Scientist: The target is a peptidyl-prolyl cis-trans isomerase. Its site combines charged loops with hydrophobic side chains, and the binder is a nanobody.

Target sequence: MGKNDKKPADKKDGGKSGGGKKGGKSESEDKGGKAKGAQSINVRHILCEKHGKKEEAMAKIRDGAKFDEVAREFSEDKARQGGSLGWKTKGSLDPKFEDVAFALATSSTSSPVIGEAKTEFGYHIIMVEGKK

Starting nanobody: QVQLVETGGGLVQPGGSLRLSCAASGFNVEEESMGWARQVPGKGLEWVSYISDLGYIYYQDSVKGRFTISRDNAKSTVYLQMNSLKPEDTAVYYCATDFTPILVISDDASWGQGTQVTVSS

Predicted complex (target, then binder):
């Protein structure tokens, strides 16, 4: 059985995190546009609905715990994957989360450079492991 | 390998109900984040509901109070119970893995083939 995304992954702009690519022509003729930074990030987050739980997770990170280990204990999303969202393209994430994430320097789970965002789902602690 | 098969779509009158099923294989449904998205005619794909890998449940605002997501680990199946259906709920509904509520667009999820839901008289 092949990897079977029924949708044409390389042309769609919908769905959740997946492996497809934008293929074919899109209306990307953007005259006079500014130079751009990274187009994709490899991102992790810890999601906590309650502020107090997020502060507890932050304290563990400041004390030197690994980001992915704290995510497994505290995160309400992707906990079993250490908070990993994988590679995400600019424009594919909630704007409040995305703005913070794309501004972060790359780092490792053992020495994370973190940012914070709040969305309708709660409080996010964010790190980025790669950019391209 | 991951496989997802959606069933339960159909034609229903406004105010009616449907229950969608997503039969999953190739992984432990209890340990994955899974959810439902829909392709609405004339619009893009939008998320509907999601269960996190720890069992936290989320709904898009337009379906809160009307739709209920659940899973049956013994049957490796995720369900979407859709009550009080409205014409704007008409869409192709897809089950997916690797779901996260902050995602606007993604190509990385595993998707089923989709099931059509049509709400009209």
């Amino acid at each position: 059985m092949g990897k079977n995304d029924k949708k044409p992954a390389d042309k769609k702009d919908g769905g959740k995190s997946g492996g497809g690519k934008k293929g074919g022509k899109s209306e990307s003729e953007d005259k006079g546009g500014k130079a751009k930074g990274a187009q994709s990030i490899n991102v992790r987050h810890i999601l906590c609905e309650k502020h107090g739980k997020k502060e507890e997770a932050m304290a563990k990170i400041r004390d030197g715990a690994k980001f992915d280990e704290v995510a497994r204990e505290f995160s309400e999303d992707k906990a079993r994957q250490g908070g990993s969202l994988g590679w995400k393209t600019k424009g594919s994430l909630d704007p409040k989360f995305e703005d913070v994430a794309f501004a972060l320097a790359t780092s490792s789970t053992s020495s994370p450079v973190i940012g914070e965002a709040k969305t309708e789902f709660g409080y996010h602690i964010i790190m980025v492991e790669g950019k391209k | 390998q991951v496989q997802l098969v959606e069933t339960g779509g159909g034609l229903v009158q406004p105010g009616g109900s449907l229950r969608l099923s997503c039969a999953a294989s190739g992984f432990n449904v209890e340990e994955e984040s899974m959810g439902w998205a829909r392709q609405v005619p004339g619009k893009g794909l939008e998320w509907v509901s999601y269960i996190s890998d720890l069992g936290y449940i989320y709904y898009q605002d337009s379906v809160k109070g009307r739709f209920t997501i659940s899973r049956d680990n013994a049957k490796s199946t995720v369900y979407l119970q859709m009550n009080s259906l409205k014409p704007e709920d008409t869409a192709v509904y897809y089950c997916a893995t690797d779901f996260t509520p902050i995602l606007v667009i993604s190509d990385d999820a595993s998707w089923g083939q989709g099931t059509q839901v049509t709400v009209s008289s």

Colleague: All the structures and binding outcomes we discuss are computed, not measured. Numbering runs sequentially along each chain, without an antibody scheme. Each design modifies the current lead, initially the starting nanobody.

Scientist: Binder Ser110, in CDR3, has no stable contact with the target. True or false: Ser110Thr lowers predicted binding.

Colleague: False; it is predicted to bind about as well. The pose shifts, but threonine finds no lasting partner either, which may explain the indifference. We keep the starting nanobody.

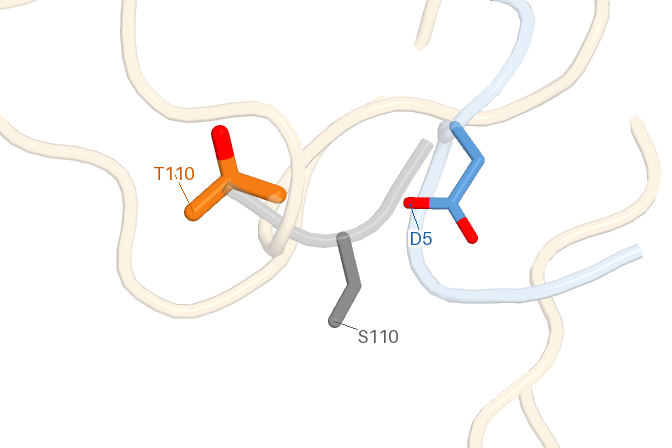
Ser110Thr with target Asp5, showing the old side chain in gray, the new one in orange and the target residue in blue. Dashes in these pictures mark polar contacts in a single prediction; the text counts only contacts that most of the models share.

Scientist: Binder Tyr56, in CDR2, rests against target Glu76, while Ala109 in CDR3 has no regular partner. What do Tyr56Phe and Ala109Glu do to the strength of the complex?

Colleague: They strengthen it in the prediction, making this the current lead. Phe56 still meets target Glu76, and Glu109 remains unengaged. In the shifted pose, binder Pro101 reaches target Asp77, but other contacts disappear. The contacts offer no clear explanation, and neither substitution can be credited alone.

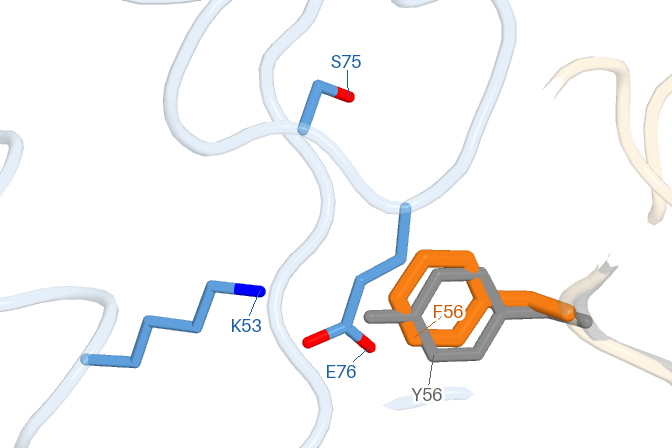
Tyr56Phe with target Lys53, Ser75 and Glu76.

Scientist: Binder Val104, in CDR3, lies against target Ser92 and Leu93 and shares a backbone hydrogen bond with Ser92. Does Val104Pro sacrifice binding strength?

Colleague: Yes, predicted strength falls, so valine stays. Proline touches both residues but loses the hydrogen bond, probably because it has no backbone amide hydrogen to donate.

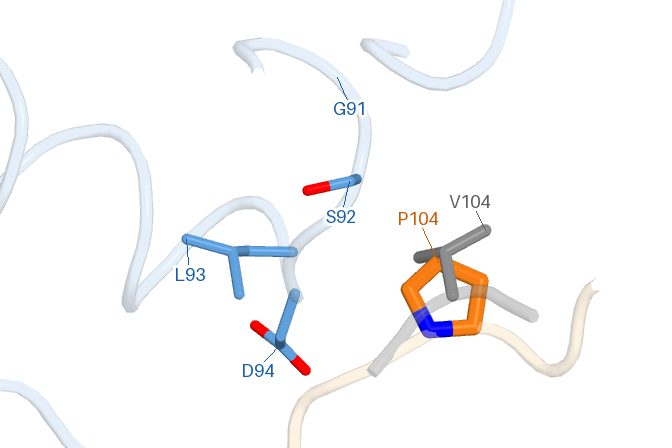
Val104Pro with target Gly91, Ser92, Leu93 and Asp94.

Scientist: Binder Pro101, in CDR3, contacts target Asp77 and Phe121. Briefly, how does Pro101Thr change binding when combined with Val104Ser, at the position paired with target Ser92?

Colleague: The pair erodes predicted binding and is dropped. The pose moves, both new residues only graze target Leu93 and Asp94, and the bond to Ser92 disappears. Losing proline's rigidity and valine's nonpolar surface may unsettle the loop.

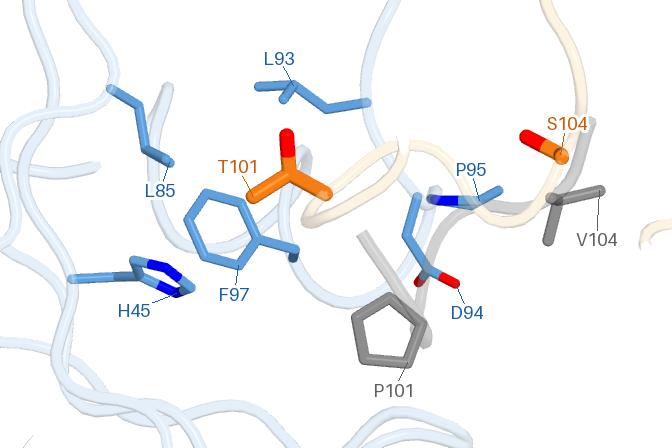
Pro101Thr and Val104Ser with target Leu93, Asp94 and their neighbors, the old binder overlaid on the new pose.

Scientist: Binder Ile102 nestles against target Leu93, Asp94, Phe97 and Phe121, with a backbone hydrogen bond to Asp94. If we swap in Ile102Asp, does the nanobody hold on any differently?

Colleague: Yes, it is predicted to lose much of its hold, so isoleucine stays. No reliable pose emerges, leaving the new contacts unknown. Burying a negative charge among hydrophobic residues, beside target Asp94, is probably costly.

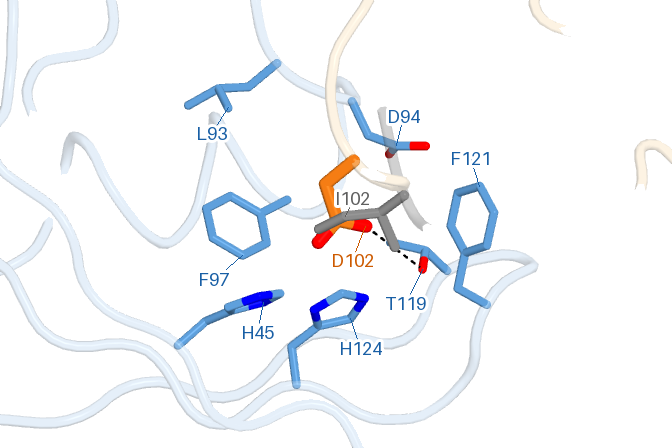
Ile102Asp with target residues including Leu93, Asp94, Phe97 and Phe121.

Scientist: Return to binder Pro101, against target Asp77 and Phe121. Does Pro101Tyr show enhanced affinity over the current lead?

Colleague: No, predicted affinity is diminished, and we keep proline. Tyrosine reaches target Leu47 and Phe121, but the pose shifts, and binder Ser33 and Tyr58 lose hydrogen bonds to target Lys78 and Glu76, respectively. Compact, rigid proline may seat the loop better.

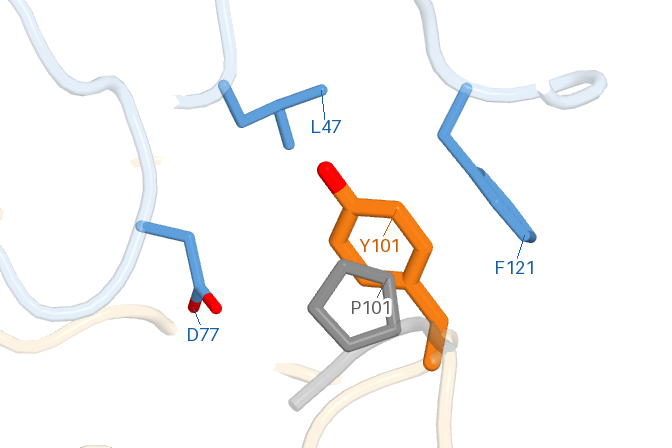
Pro101Tyr with target Leu47, Asp77 and Phe121.

Scientist: Binder Thr100, in CDR3, hydrogen-bonds to target Asp77 and touches Leu85, while binder Val104 lies along target Ser92 and Leu93. True or false: with Thr100Ser and Val104Lys, the nanobody no longer binds as well.

Colleague: False; it is predicted to bind better and becomes the current lead. Ser100 keeps the hydrogen bond, while binder Ile102 takes over the contact with target Leu85. Lys104 preserves valine's backbone bond and packing, plausibly using its long hydrocarbon stem for the latter. Which substitution helps is unresolved.

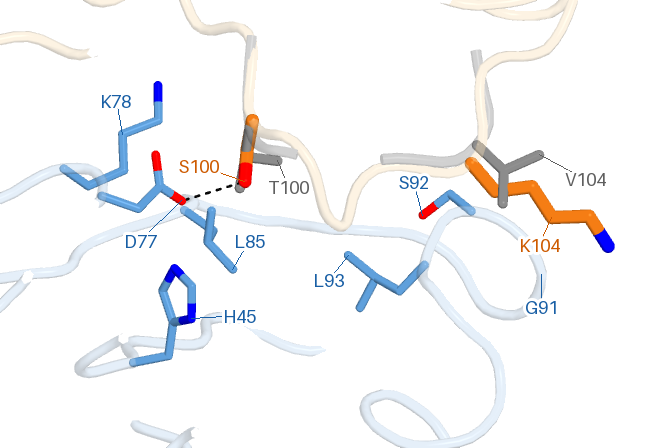
Thr100Ser and Val104Lys with target residues including Asp77, Leu85, Ser92 and Leu93.

Scientist: Binder Leu103, in CDR3, leans on target Lys88. What does Leu103Phe do to the strength of the complex?

Colleague: It strengthens the modelled complex and is carried forward. With a shift in pose, phenylalanine spans target Leu85, Lys88 and Leu93, although binder Ile102 leaves Leu85. The broad ring probably covers this largely nonpolar patch more fully.

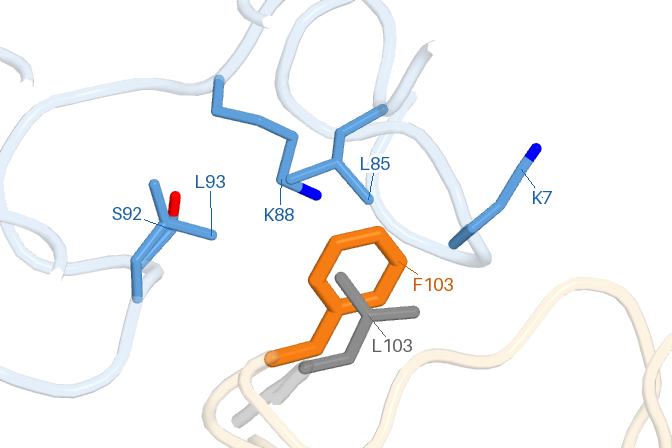
Leu103Phe with target residues including Leu85, Lys88 and Leu93.

Scientist: Binder Ser100 hydrogen-bonds to target Asp77. Does Ser100Pro sacrifice binding strength?

Colleague: Yes, a great deal in the prediction, so serine stays. Proline makes no lasting contact, and as the pose shifts, binder Asp53 loses its bonds to target Ala79 and Arg80. The hydroxyl shared by serine and threonine probably matters, and proline may also distort the loop.

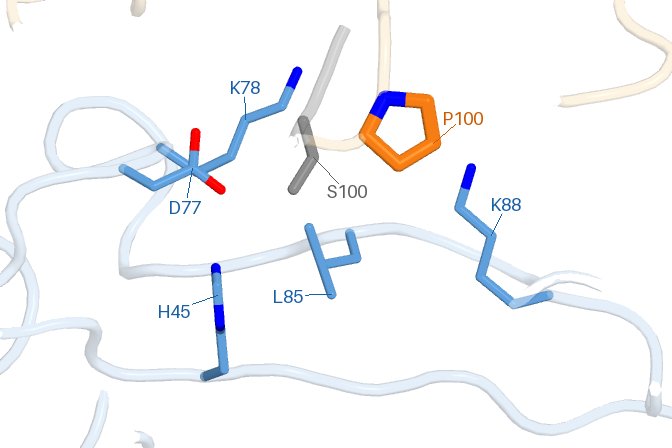
Ser100Pro with target residues including Asp77, Lys78 and Leu85.

Scientist: Binder Phe56 touches target Glu76, and binder Glu109 has no consistent partner. How do Phe56Tyr and Glu109Val change binding?

Colleague: They leave predicted binding about as it is, and the current lead stands. Tyr56 still touches target Glu76 and adds a hydrogen bond to Lys53, while Val109 stays unengaged. Binder Asp108 also gains a salt bridge to target Lys88. These polar contacts may only just repay the cost of displacing water.

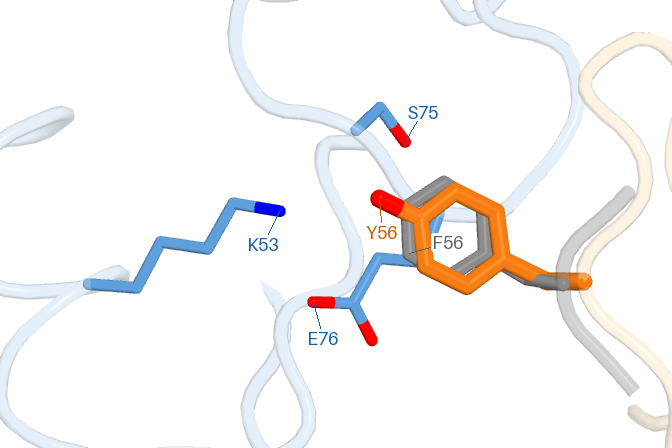
Phe56Tyr with target Lys53, Ser75 and Glu76.

Scientist: Binder Ile102 now contacts target Asp94, Phe97 and Phe121 and retains its backbone bond. If we swap in Ile102Ala, does the hold change?

Colleague: Not really; the predicted hold is similar, and we stay with isoleucine. Alanine keeps the backbone bond to target Asp94 and touches Phe97. The pose adjusts, bringing binder Pro101 against target Leu47. Given the aspartate result, avoiding negative charge here seems more important than filling the space.

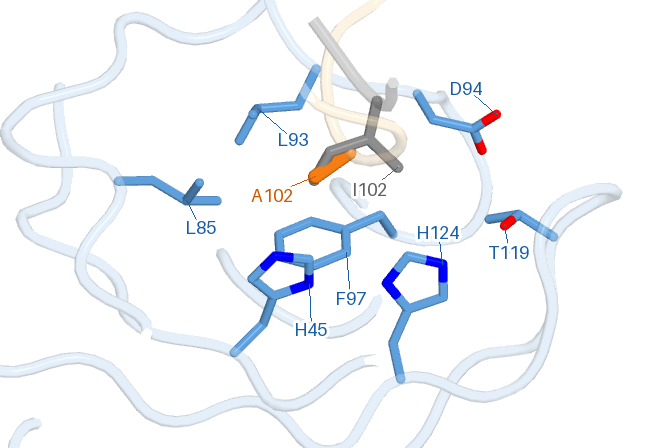
Ile102Ala with target residues including Leu93, Asp94 and Phe97.

Scientist: Binder Asp53, in CDR2, sits against target Lys78 and Arg80 and hydrogen-bonds to the backbone of Ala79 and Arg80. Does Asp53Leu enhance affinity when paired with Ile102Val, at the position facing target Phe97?

Colleague: No, predicted affinity is greatly diminished, and neither is kept. Leu53 merely rests on target Arg80, without hydrogen bonds. Val102 keeps its backbone bond and contacts target His45, Leu85 and Phe97. Since alanine is tolerated there, losing Asp53 is the likelier cause, though this design does not isolate it.

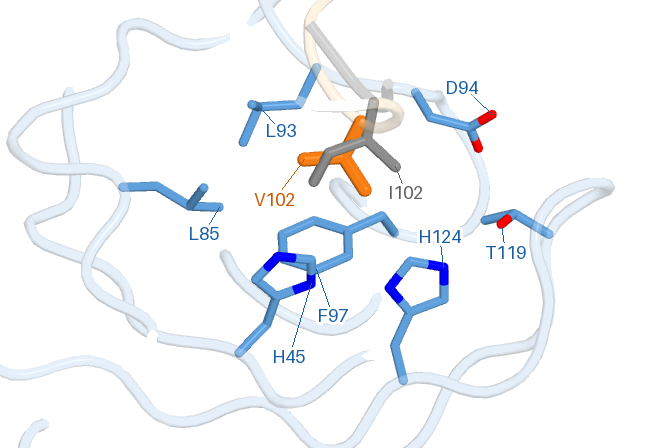
Ile102Val with target residues including His45, Leu85, Asp94 and Phe97.

Scientist: Binder Leu54, in CDR2, lies against target Ala79 and Arg80. True or false: with Leu54Asn, the nanobody binds less well than the current lead.

Colleague: False; predicted binding improves, and this becomes the current lead. Asparagine still touches target Ala79 and adds a hydrogen bond to the backbone of Ser75. In the shifted pose, binder Ser33 also bonds to target Lys78. An amide probably suits this loop's accessible backbone better than leucine does.

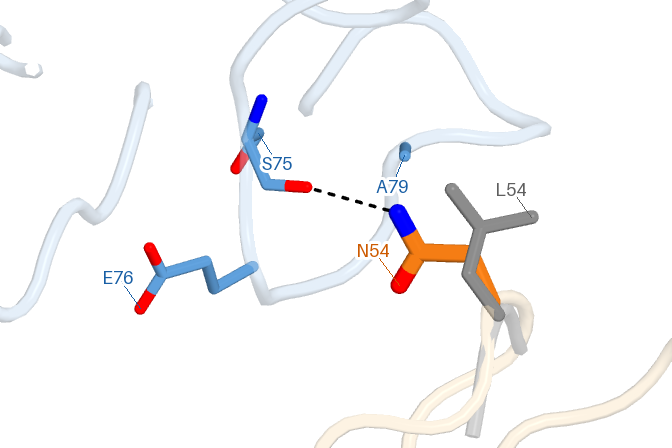
Leu54Asn with target Ser75, Glu76 and Ala79, the old binder overlaid on the new pose.

Scientist: Binder Glu31, in CDR1, only brushes target Arg80. Binder Tyr58, in CDR2, contacts target Leu47 and Phe121 and hydrogen-bonds to the backbone of Glu76. What do Glu31Asp and Tyr58Leu do to the complex?

Colleague: They are predicted to weaken it and are set aside. Asp31 gains a salt bridge to target Arg80, but Leu58 retains only the contact with target Phe121. Losing tyrosine's reach and hydroxyl plausibly outweighs the new charge pair.

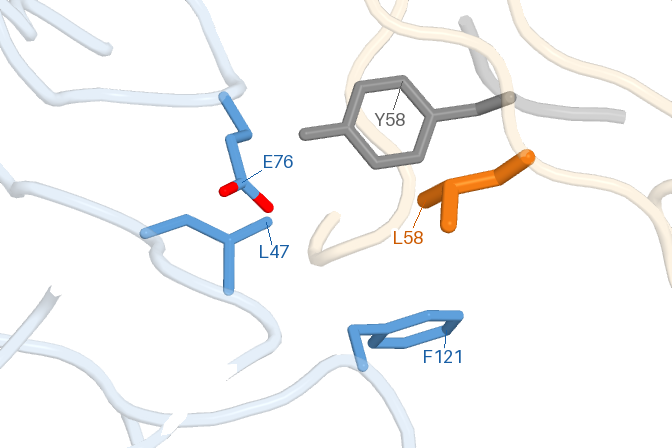
Tyr58Leu with target Leu47, Glu76 and Phe121.

Scientist: Binder Asp53 still bonds to target Ala79 and Arg80, while Phe99 in CDR3 hardly reaches target Asp77 and Lys78. Do Asp53Thr and Phe99Leu sacrifice binding strength?

Colleague: Yes, predicted strength drops sharply, so both are discarded. Thr53 has no persistent contact, Leu99 remains marginal, and binder Ser33 and Trp47 lose contacts as the pose moves. This again suggests that Asp53 is an anchor, although it is never changed alone.

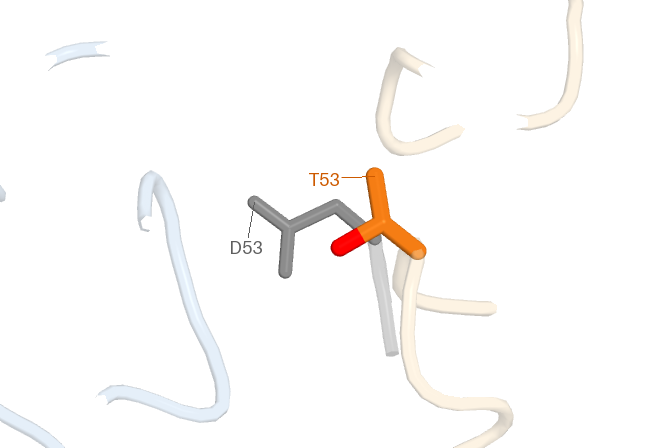
Asp53Thr, with the old binder overlaid on the new pose and no target residue near enough to draw.

Scientist: Which design is best overall?

Colleague: The one carrying Leu54Asn, Tyr56Phe, Thr100Ser, Leu103Phe, Val104Lys and Ala109Glu. It is predicted to bind far better than the starting nanobody, with moderate confidence in its interface.

Final sequence: QVQLVETGGGLVQPGGSLRLSCAASGFNVEEESMGWARQVPGKGLEWVSYISDNGFIYYQDSVKGRFTISRDNAKSTVYLQMNSLKPEDTAVYYCATDFSPIFKISDDESWGQGTQVTVSS

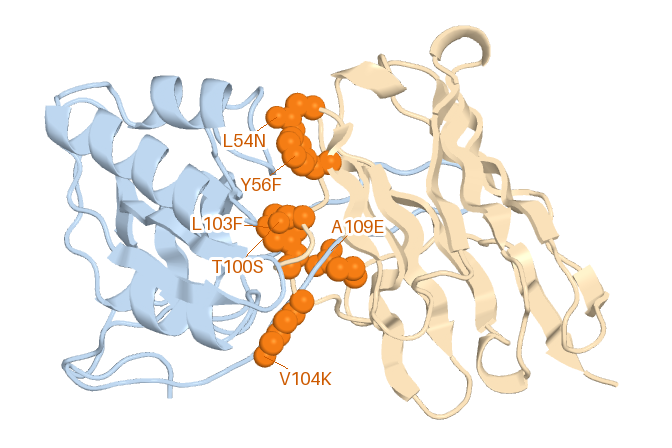
The whole final complex, with the target pale blue, the binder pale orange and side chains that differ from the start as orange spheres.

Scientist: So what does this target want from a binder?

Colleague: The predictions favor polar partners for the target loop from Ser75 to Arg80: aspartate at binder position 53, asparagine at 54 and a small hydroxyl side chain at 100. Binder Ser33, Tyr50 and Asp98 add bonds to that loop.

They also favor CDR3 backbone bonds from positions 102 and 104 to target Asp94 and Ser92. That stretch suits a nonpolar residue at 102, even a small one, phenylalanine at 103, and a side chain that can pack at 104, such as lysine or valine. Binder Trp47, Tyr58 and Pro101 gather around target Phe121, while binder positions 109 and 110 make no steady contribution to the contacts.

The predictions argue against aspartate at 102, proline at 100 or 104, and tyrosine at 101. From paired substitutions, they also caution against giving up Asp53 or Tyr58.